Designing a minibinder against a PepSY domain-containing protein

The target is a PepSY domain-containing protein from Pseudomonadota, and the sequence shown may be a single domain of it.

Target sequence: MVLACVIGWAPPGHADGGGDQRRAREAVLAGEIRPLGEILQRVQPQLGGEVIATELEREHGRWVYEFKVLRPDGRLVEWYVDARDGSVLKTEVKKGKR

The starting binder, a helical protein of 68 residues: ESDRIFKALLRRLFRIEIIMLSDPRRALRLIRRLRRDLRRARPRMEPPDYRAMEVMAEEAYDLIRRAA

The predicted pose of the binder on its target:
């Protein structure tokens, strides 16, 4: 997934303060995005399966990790975690395809 | 281009952090390689993209080193 598309190309002549690209880099440099591994270690006992995909998304001015966990029974669980403070925002069980 | 390089390195970094959960020693080898590749990519990256990836990679390295 290429949600780094929030870091996508800006038109020539754009000021240094370019929108989402600048905000993403500023957030990283300010220490406002926690490492994915730190979040995974915290939630690891609850995962019940294998992490198979991860995305970093921008939603309403915040950065969110979305990751997919494949459980042994074939169910796919999506986790949404605030990247700044590590809080779990939501988990969703998806209908698995066999 | 710098955006494409950043995205590719970010995907590699996330995979390495997942690997850390089950094989921290392998993750340590992989993060050292990623940091080397990042340094080699620097001339092709915009400075803010390079610095942001460098910060993320350093934080991941510290985490993995402690887990290994």

The site on the target takes in helical residues from Q21 to L29 and from L36 to L47, the loop residue P35, and the strand residues V51, T54, E55, L56 and Y65. All structures and binding effects here come from computer modelling, not from measurement. Each variant is made from and compared with the incumbent, the best design so far.

1. Does F14T reduce the binder's affinity for the target? Prediction: Yes, it reduces it sharply. F14, in the binder's first helix, rests against the target's L36, T54, L56 and Y65, whereas the threonine variant has no reliable modelled pose. A small polar side chain probably cannot cover this mostly hydrophobic patch. The starting design remains the incumbent.

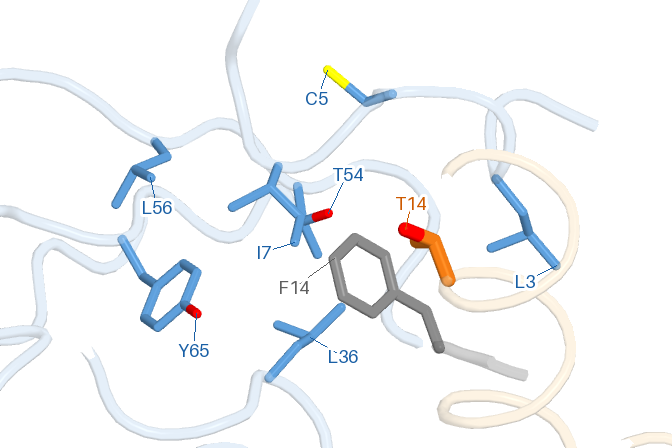
F14T near target L36, T54, L56 and Y65, with the old side chain gray, the new one orange and target residues blue. Throughout, dashed lines are the polar contacts of just the one model drawn; only those that persist from model to model count as bonds in the text.

2. In which direction does M56S push binding? Prediction: Steeply downward. M56, in the binder's third helix, leans on target V28, which serine scarcely reaches. The binder also shifts, and its L21 loses target Q41, suggesting that reach at position 56 helps seat the wider interface. The mutation is dropped.

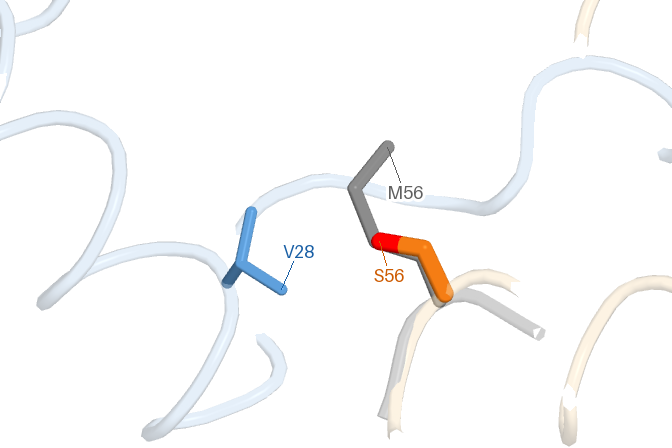
M56S beside target V28.

3. Does the F14W variant hold on to the target more tightly? Prediction: Seemingly yes. Tryptophan keeps phenylalanine's contacts with target L36, T54, L56 and Y65 and adds E55. Its larger ring system probably covers the patch more fully, which fits the loss seen with threonine. This variant becomes the incumbent.

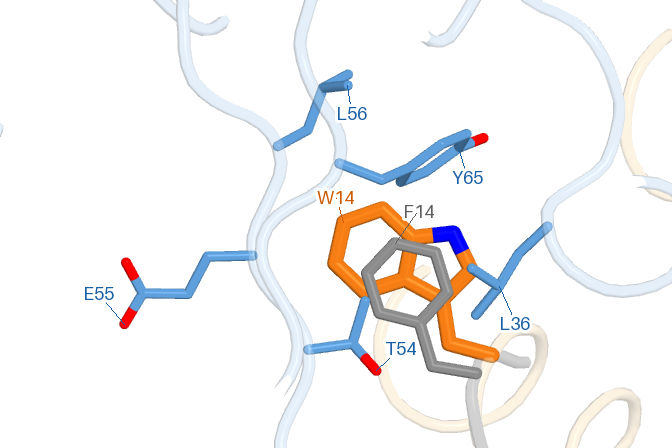
F14W among target L36, T54, E55, L56 and Y65.

4. If F6Y+E17Q were the only difference from the incumbent, would binding remain the same? Prediction: No, it would increase. In the first helix, F6 lies against target R25, which tyrosine only brushes. Glutamine keeps glutamate's hydrogen bonds to the backbone of target L36 and G37, and binder L63 gains target P35. A neutral amide may be easier to bury than a charge, but neither mutation is tested alone. Both carry forward.

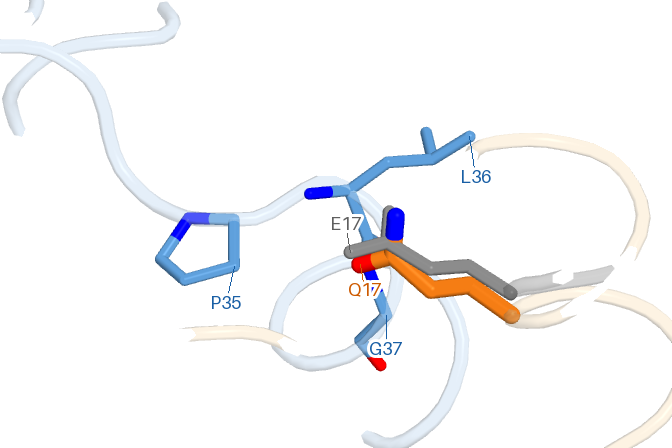
E17Q beside target P35, L36 and G37.

5. What would you expect M56L+E59L to do to the strength of binding, if anything? Prediction: Probably weaken it. These third-helix positions still meet target V28 and P35, respectively, and binder A52 gains V28, so the contacts do not explain the decline. The incumbent stays.

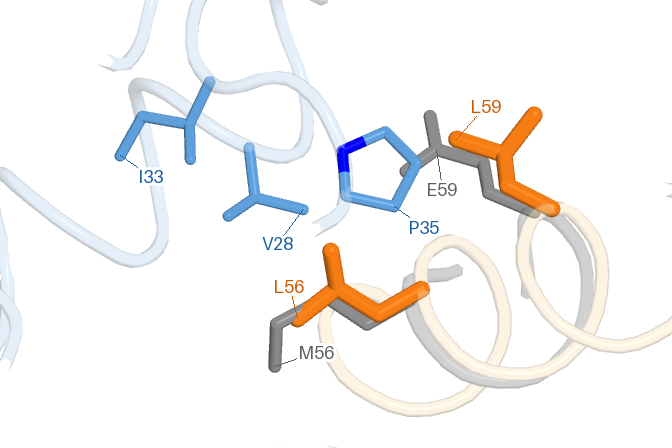
M56L+E59L with target V28, I33 and P35.

6. Does I18M+D49E reduce the binder's affinity? Prediction: Yes, by a large margin. Position 18, in the first helix, touches target V51 with either side chain. In the third helix, D49 forms a salt bridge with target R25, while the longer glutamate keeps the contact but loses the bridge. That loss or methionine's extra flexibility could be responsible. Neither mutation is kept.

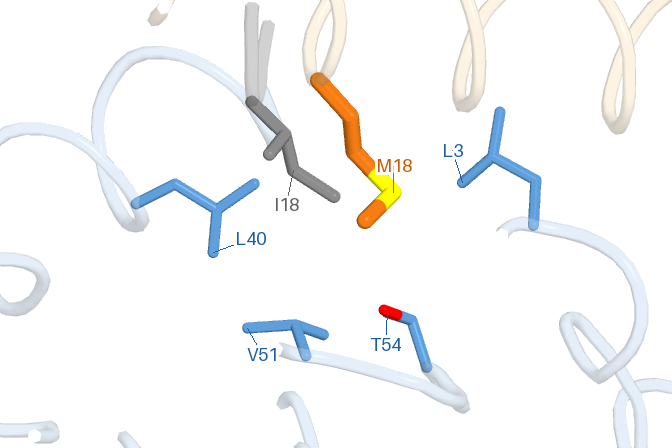
I18M near target L40, V51 and T54.

7. In which direction does P48R+R51Y push binding? Prediction: Far downward. In the third helix, P48 has no lasting target contact, and arginine there only grazes target E26 and L29. Position 51 skims L29 before and after. Binder A52 gains target V28, so the contacts offer no clear cause, though a new positive charge near target R22 and R25 may be unfavorable. The incumbent stands.

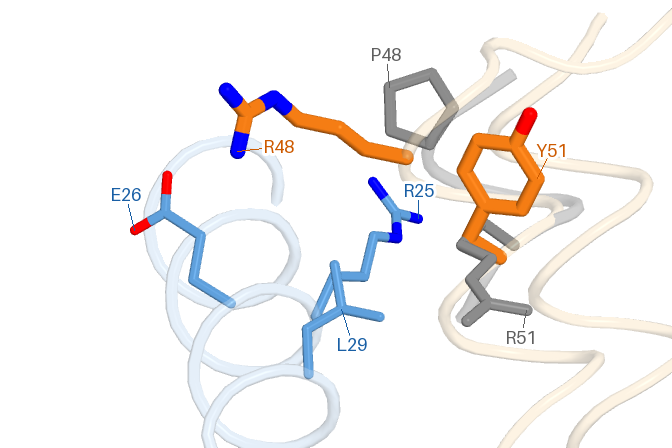
P48R+R51Y with target R25, E26 and L29.

8. Does the L21K+E59I variant hold on more tightly? Prediction: Seemingly not; its grip loosens greatly. In the incumbent, first-helix L21 nestles against target L40, Q41 and Q44, and binder E59 meets target P35. The variant cannot be placed with confidence. Burying lysine's charge is a plausible cost, though E59I may contribute. Both are discarded.

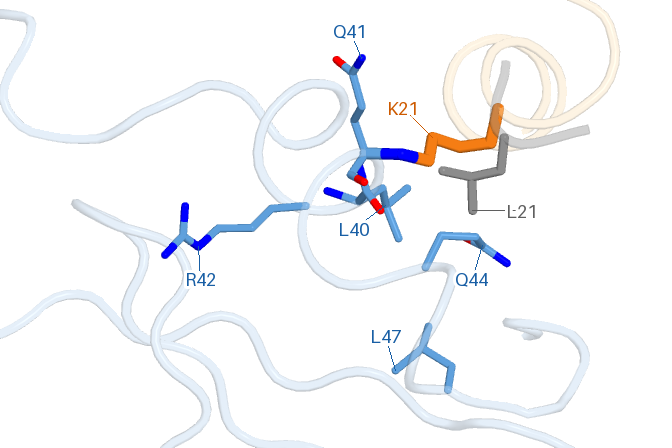
L21K near target L40, Q41, Q44 and L47.

9. If Y6E+R51M were the only change, would binding remain the same? Prediction: No, it would decrease substantially. Glutamate turns Y6's faint contact with target R25 into a salt bridge, while methionine gives up R51's light touch on target L29. The binder shifts, and its V55 leaves target V28. A new charge pair apparently need not improve the interface as a whole. The incumbent is unchanged.

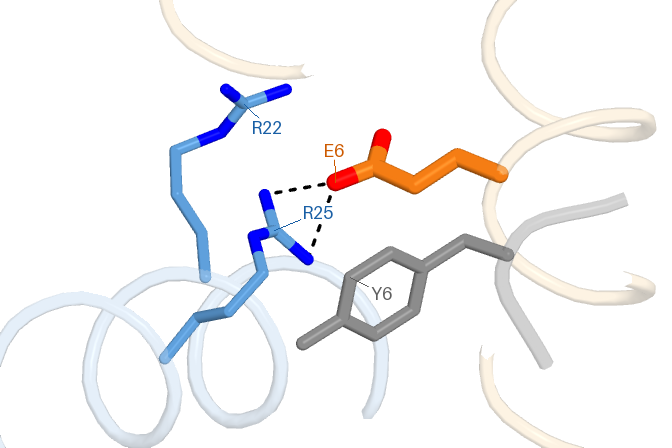
Y6E beside target R22 and R25.

10. What would you expect M20F+L63E to do to binding? Prediction: Probably weaken it severely. First-helix M20 lies on target G37 and Q41, and third-helix L63 covers target P35, G37 and E38. No dependable pose emerges for the variant. Glutamate may be repelled by E38, and a rigid ring may fit poorly where methionine bends. Neither is adopted.

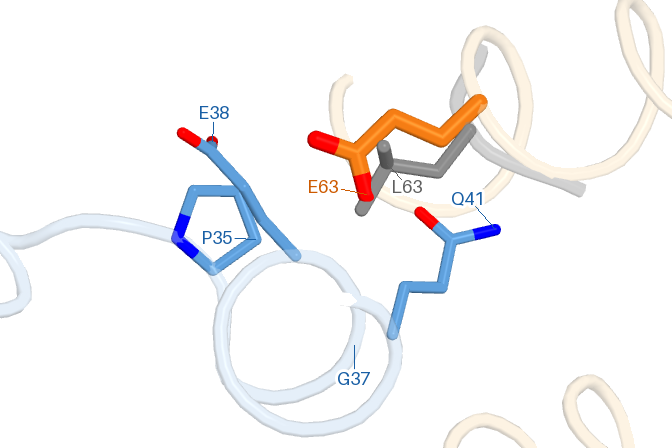
L63E, with the variant overlaid on the earlier design's pose, near target P35, G37, E38 and Q41.

11. Does R11D+M20Q reduce affinity for the target? Prediction: Yes, it reduces it. First-helix R11 forms a salt bridge with target E55, whereas aspartate merely brushes target G8 and W9. Glutamine at position 20 hydrogen-bonds to target Q41 but loses methionine's contact with G37, and binder L63 leaves target P35. The new bond seems too little to offset these losses, and the incumbent stays.

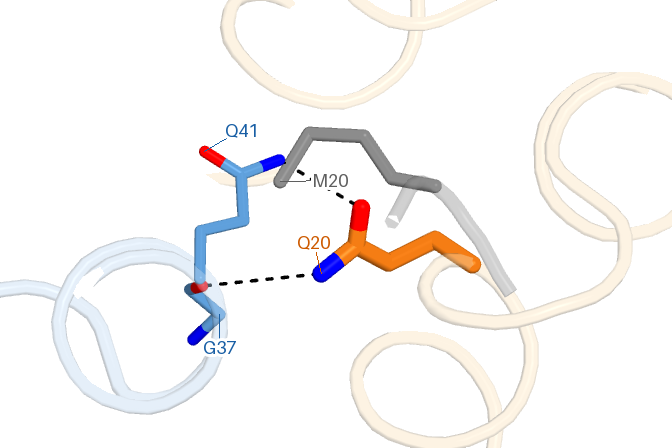
M20Q beside target G37 and Q41.

12. Which way does Y6A+L21F push binding? Prediction: Sharply downward. Position 6 trades a marginal contact with target R25 for one with W9. Phenylalanine keeps target L40 and Q41 but loses leucine's contact with Q44. The pose moves, separating binder M20 from target G37 and Q41, and binder V55 from target V28. The ring may be too bulky here, though Y6A could share the blame. The pair is set aside.

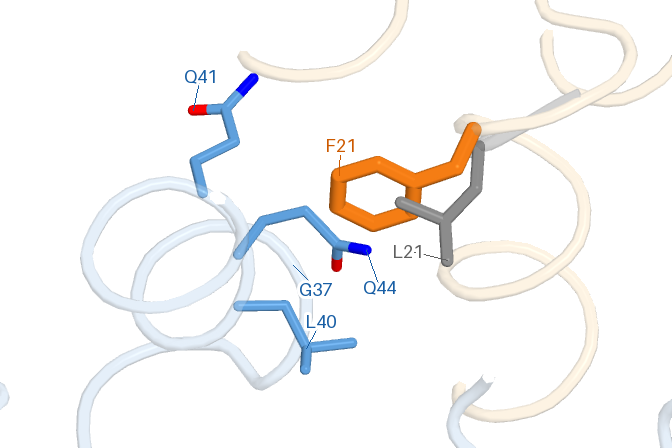
L21F, with the old binder overlaid on the new pose, near target G37, L40, Q41 and Q44.

13. Does the Q17R variant hold on to the target more tightly? Prediction: Seemingly not; its grip becomes far looser. Q17 sits against target L36 and G37 and hydrogen-bonds to their backbone, while arginine leaves the binder without a trustworthy pose. This close approach accommodates glutamate or glutamine but probably not a longer, positively charged side chain. Q17 is retained.

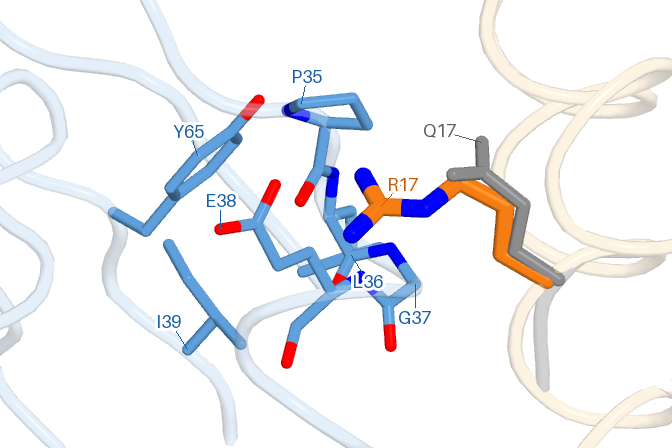
Q17R, with the variant overlaid on the earlier design's pose, near target P35, L36, G37 and E38.

14. If Y6T+K7L were the only difference, would binding remain the same? Prediction: No, it would fall a long way. These first-helix neighbors lightly touch target R25 and Q21, respectively, yet the variant has no convincing pose. Such faint contacts do not explain so large an effect, although threonine's weak preference for helices may matter. The incumbent remains.

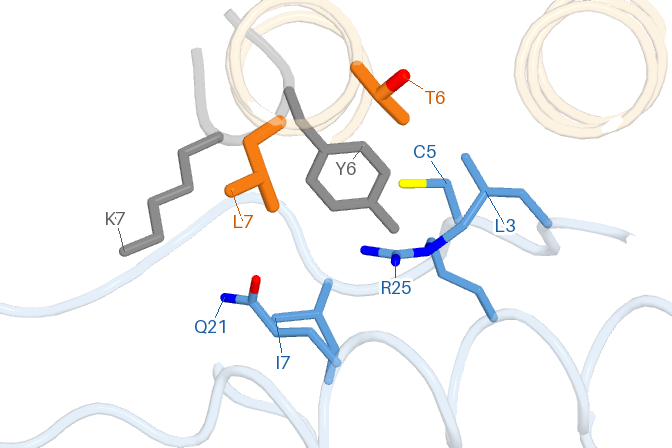
Y6T+K7L near target I7, Q21 and R25.

15. What, if anything, would you expect R11A+M56G to do to binding? Prediction: Probably weaken it greatly. Alanine removes the salt bridge to target E55, and glycine removes the contact with target V28. Binder V55 and L63 also lose target V28 and P35, respectively, although binder I18 gains target T54. Either truncation could be costly, and glycine may loosen the third helix too. Both are dropped.

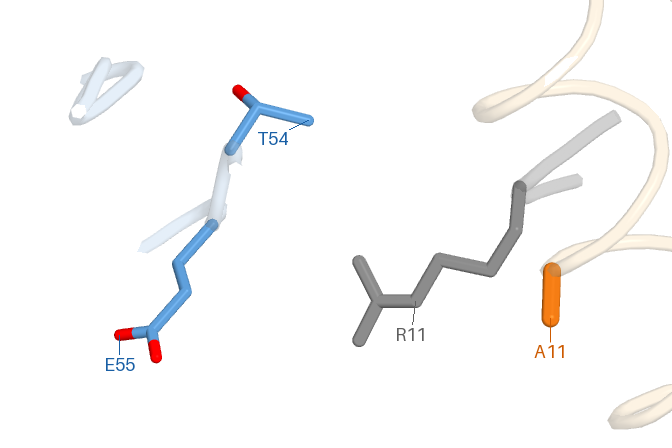
R11A beside target T54 and E55.

16. Does Y6D+L21F reduce the binder's affinity? Prediction: Yes, it reduces it heavily. Aspartate loses Y6's slight contact with target R25. Phenylalanine again misses target Q44, and binder M20 again loses target G37 and Q41, while binder R11 picks up target I7. The repetition suggests that F21 dislodges its neighbor, but both variants carrying it also replace Y6. The incumbent holds.

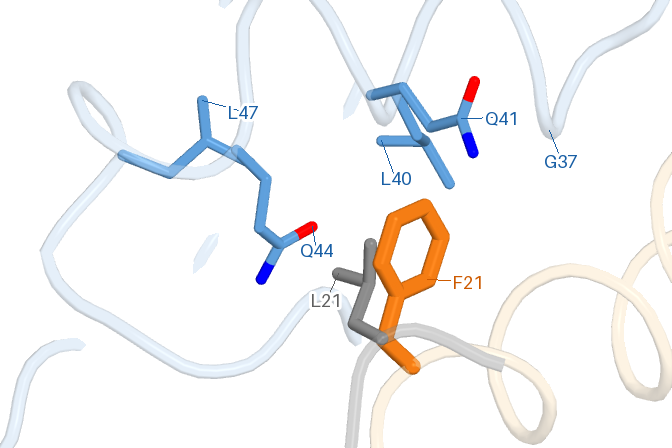
L21F among target G37, L40, Q41, Q44 and L47.

17. In which direction does L21I+R51K push binding? Prediction: Downward. Isoleucine meets target L40, Q41 and Q44 as leucine does, and lysine skims target L29 as arginine does. The unchanged contacts leave the result unexplained, though isoleucine's different branching may fit less snugly. Neither mutation carries forward.

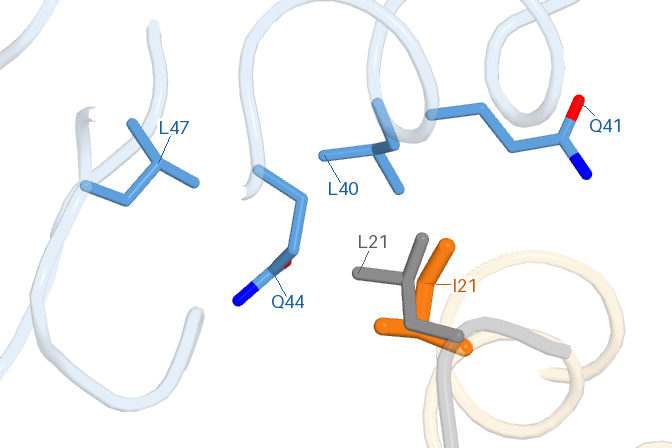
L21I beside target L40, Q41, Q44 and L47.

18. Does the P48L+M56E variant hold on more tightly? Prediction: Seemingly yes. Where proline makes no consistent contact, leucine settles against target R22, R25 and E26, probably along the nonpolar stems of their side chains. Glutamate preserves methionine's contact with target V28, which binder A52 now also reaches. The new leucine contacts are a plausible cause, but the mutations are not tested separately. Both enter the incumbent.

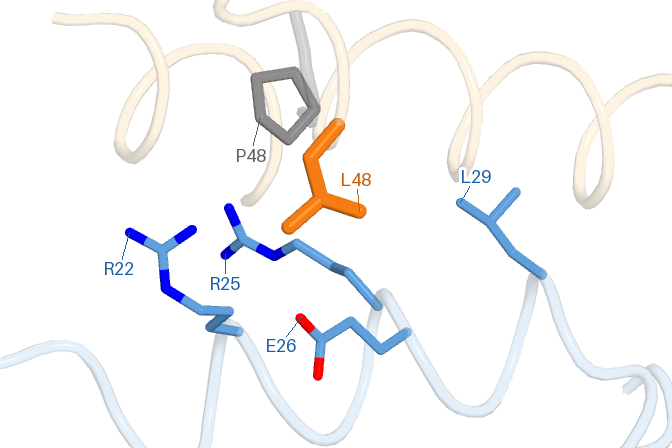
P48L among target R22, R25, E26 and L29.

The best design overall is variant 18, which carries F6Y+F14W+E17Q+P48L+M56E. It is predicted to bind far better than the starting design, and its interface is modelled with confidence.

Final sequence: ESDRIYKALLRRLWRIQIIMLSDPRRALRLIRRLRRDLRRARPRMEPLDYRAMEVEAEEAYDLIRRAA

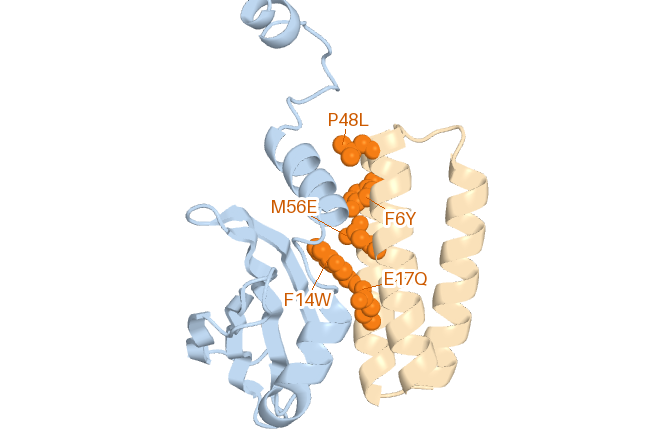
The whole final complex, with the target pale blue, the binder pale orange and the side chains that differ from the start shown as orange spheres.

What does this target want from a binder? On the binder's first helix, the predictions favor a large aromatic at position 14, with tryptophan the best of those tried, over target L36, T54, E55, L56 and Y65. At 17 they favor a side chain such as glutamine that can hydrogen-bond to the target backbone at G37. Evidence from paired mutations, which is less direct, supports keeping binder L21 against target L40, Q41 and Q44, binder M20 over target G37 and Q41, and binder I18 on target V51. It likewise supports tyrosine at 6 and arginine at 11.

On the third helix, the predictions favor a side chain at 56 long enough to reach target V28, and it need not be hydrophobic. Paired mutations point to leucine at 48 against target R22, R25 and E26, aspartate at 49 for the salt bridge to R25, glutamate at 59 beside target P35, and leucine at 63 over target P35, G37 and E38.

The clearest things to avoid, each predicted to be costly alone, are threonine at 14, arginine at 17 and serine at 56. Charge or aromatic bulk at 21 and an acid at 63 are also suspect. A new salt bridge or hydrogen bond is no assurance of better predicted binding when existing packing is lost along the way.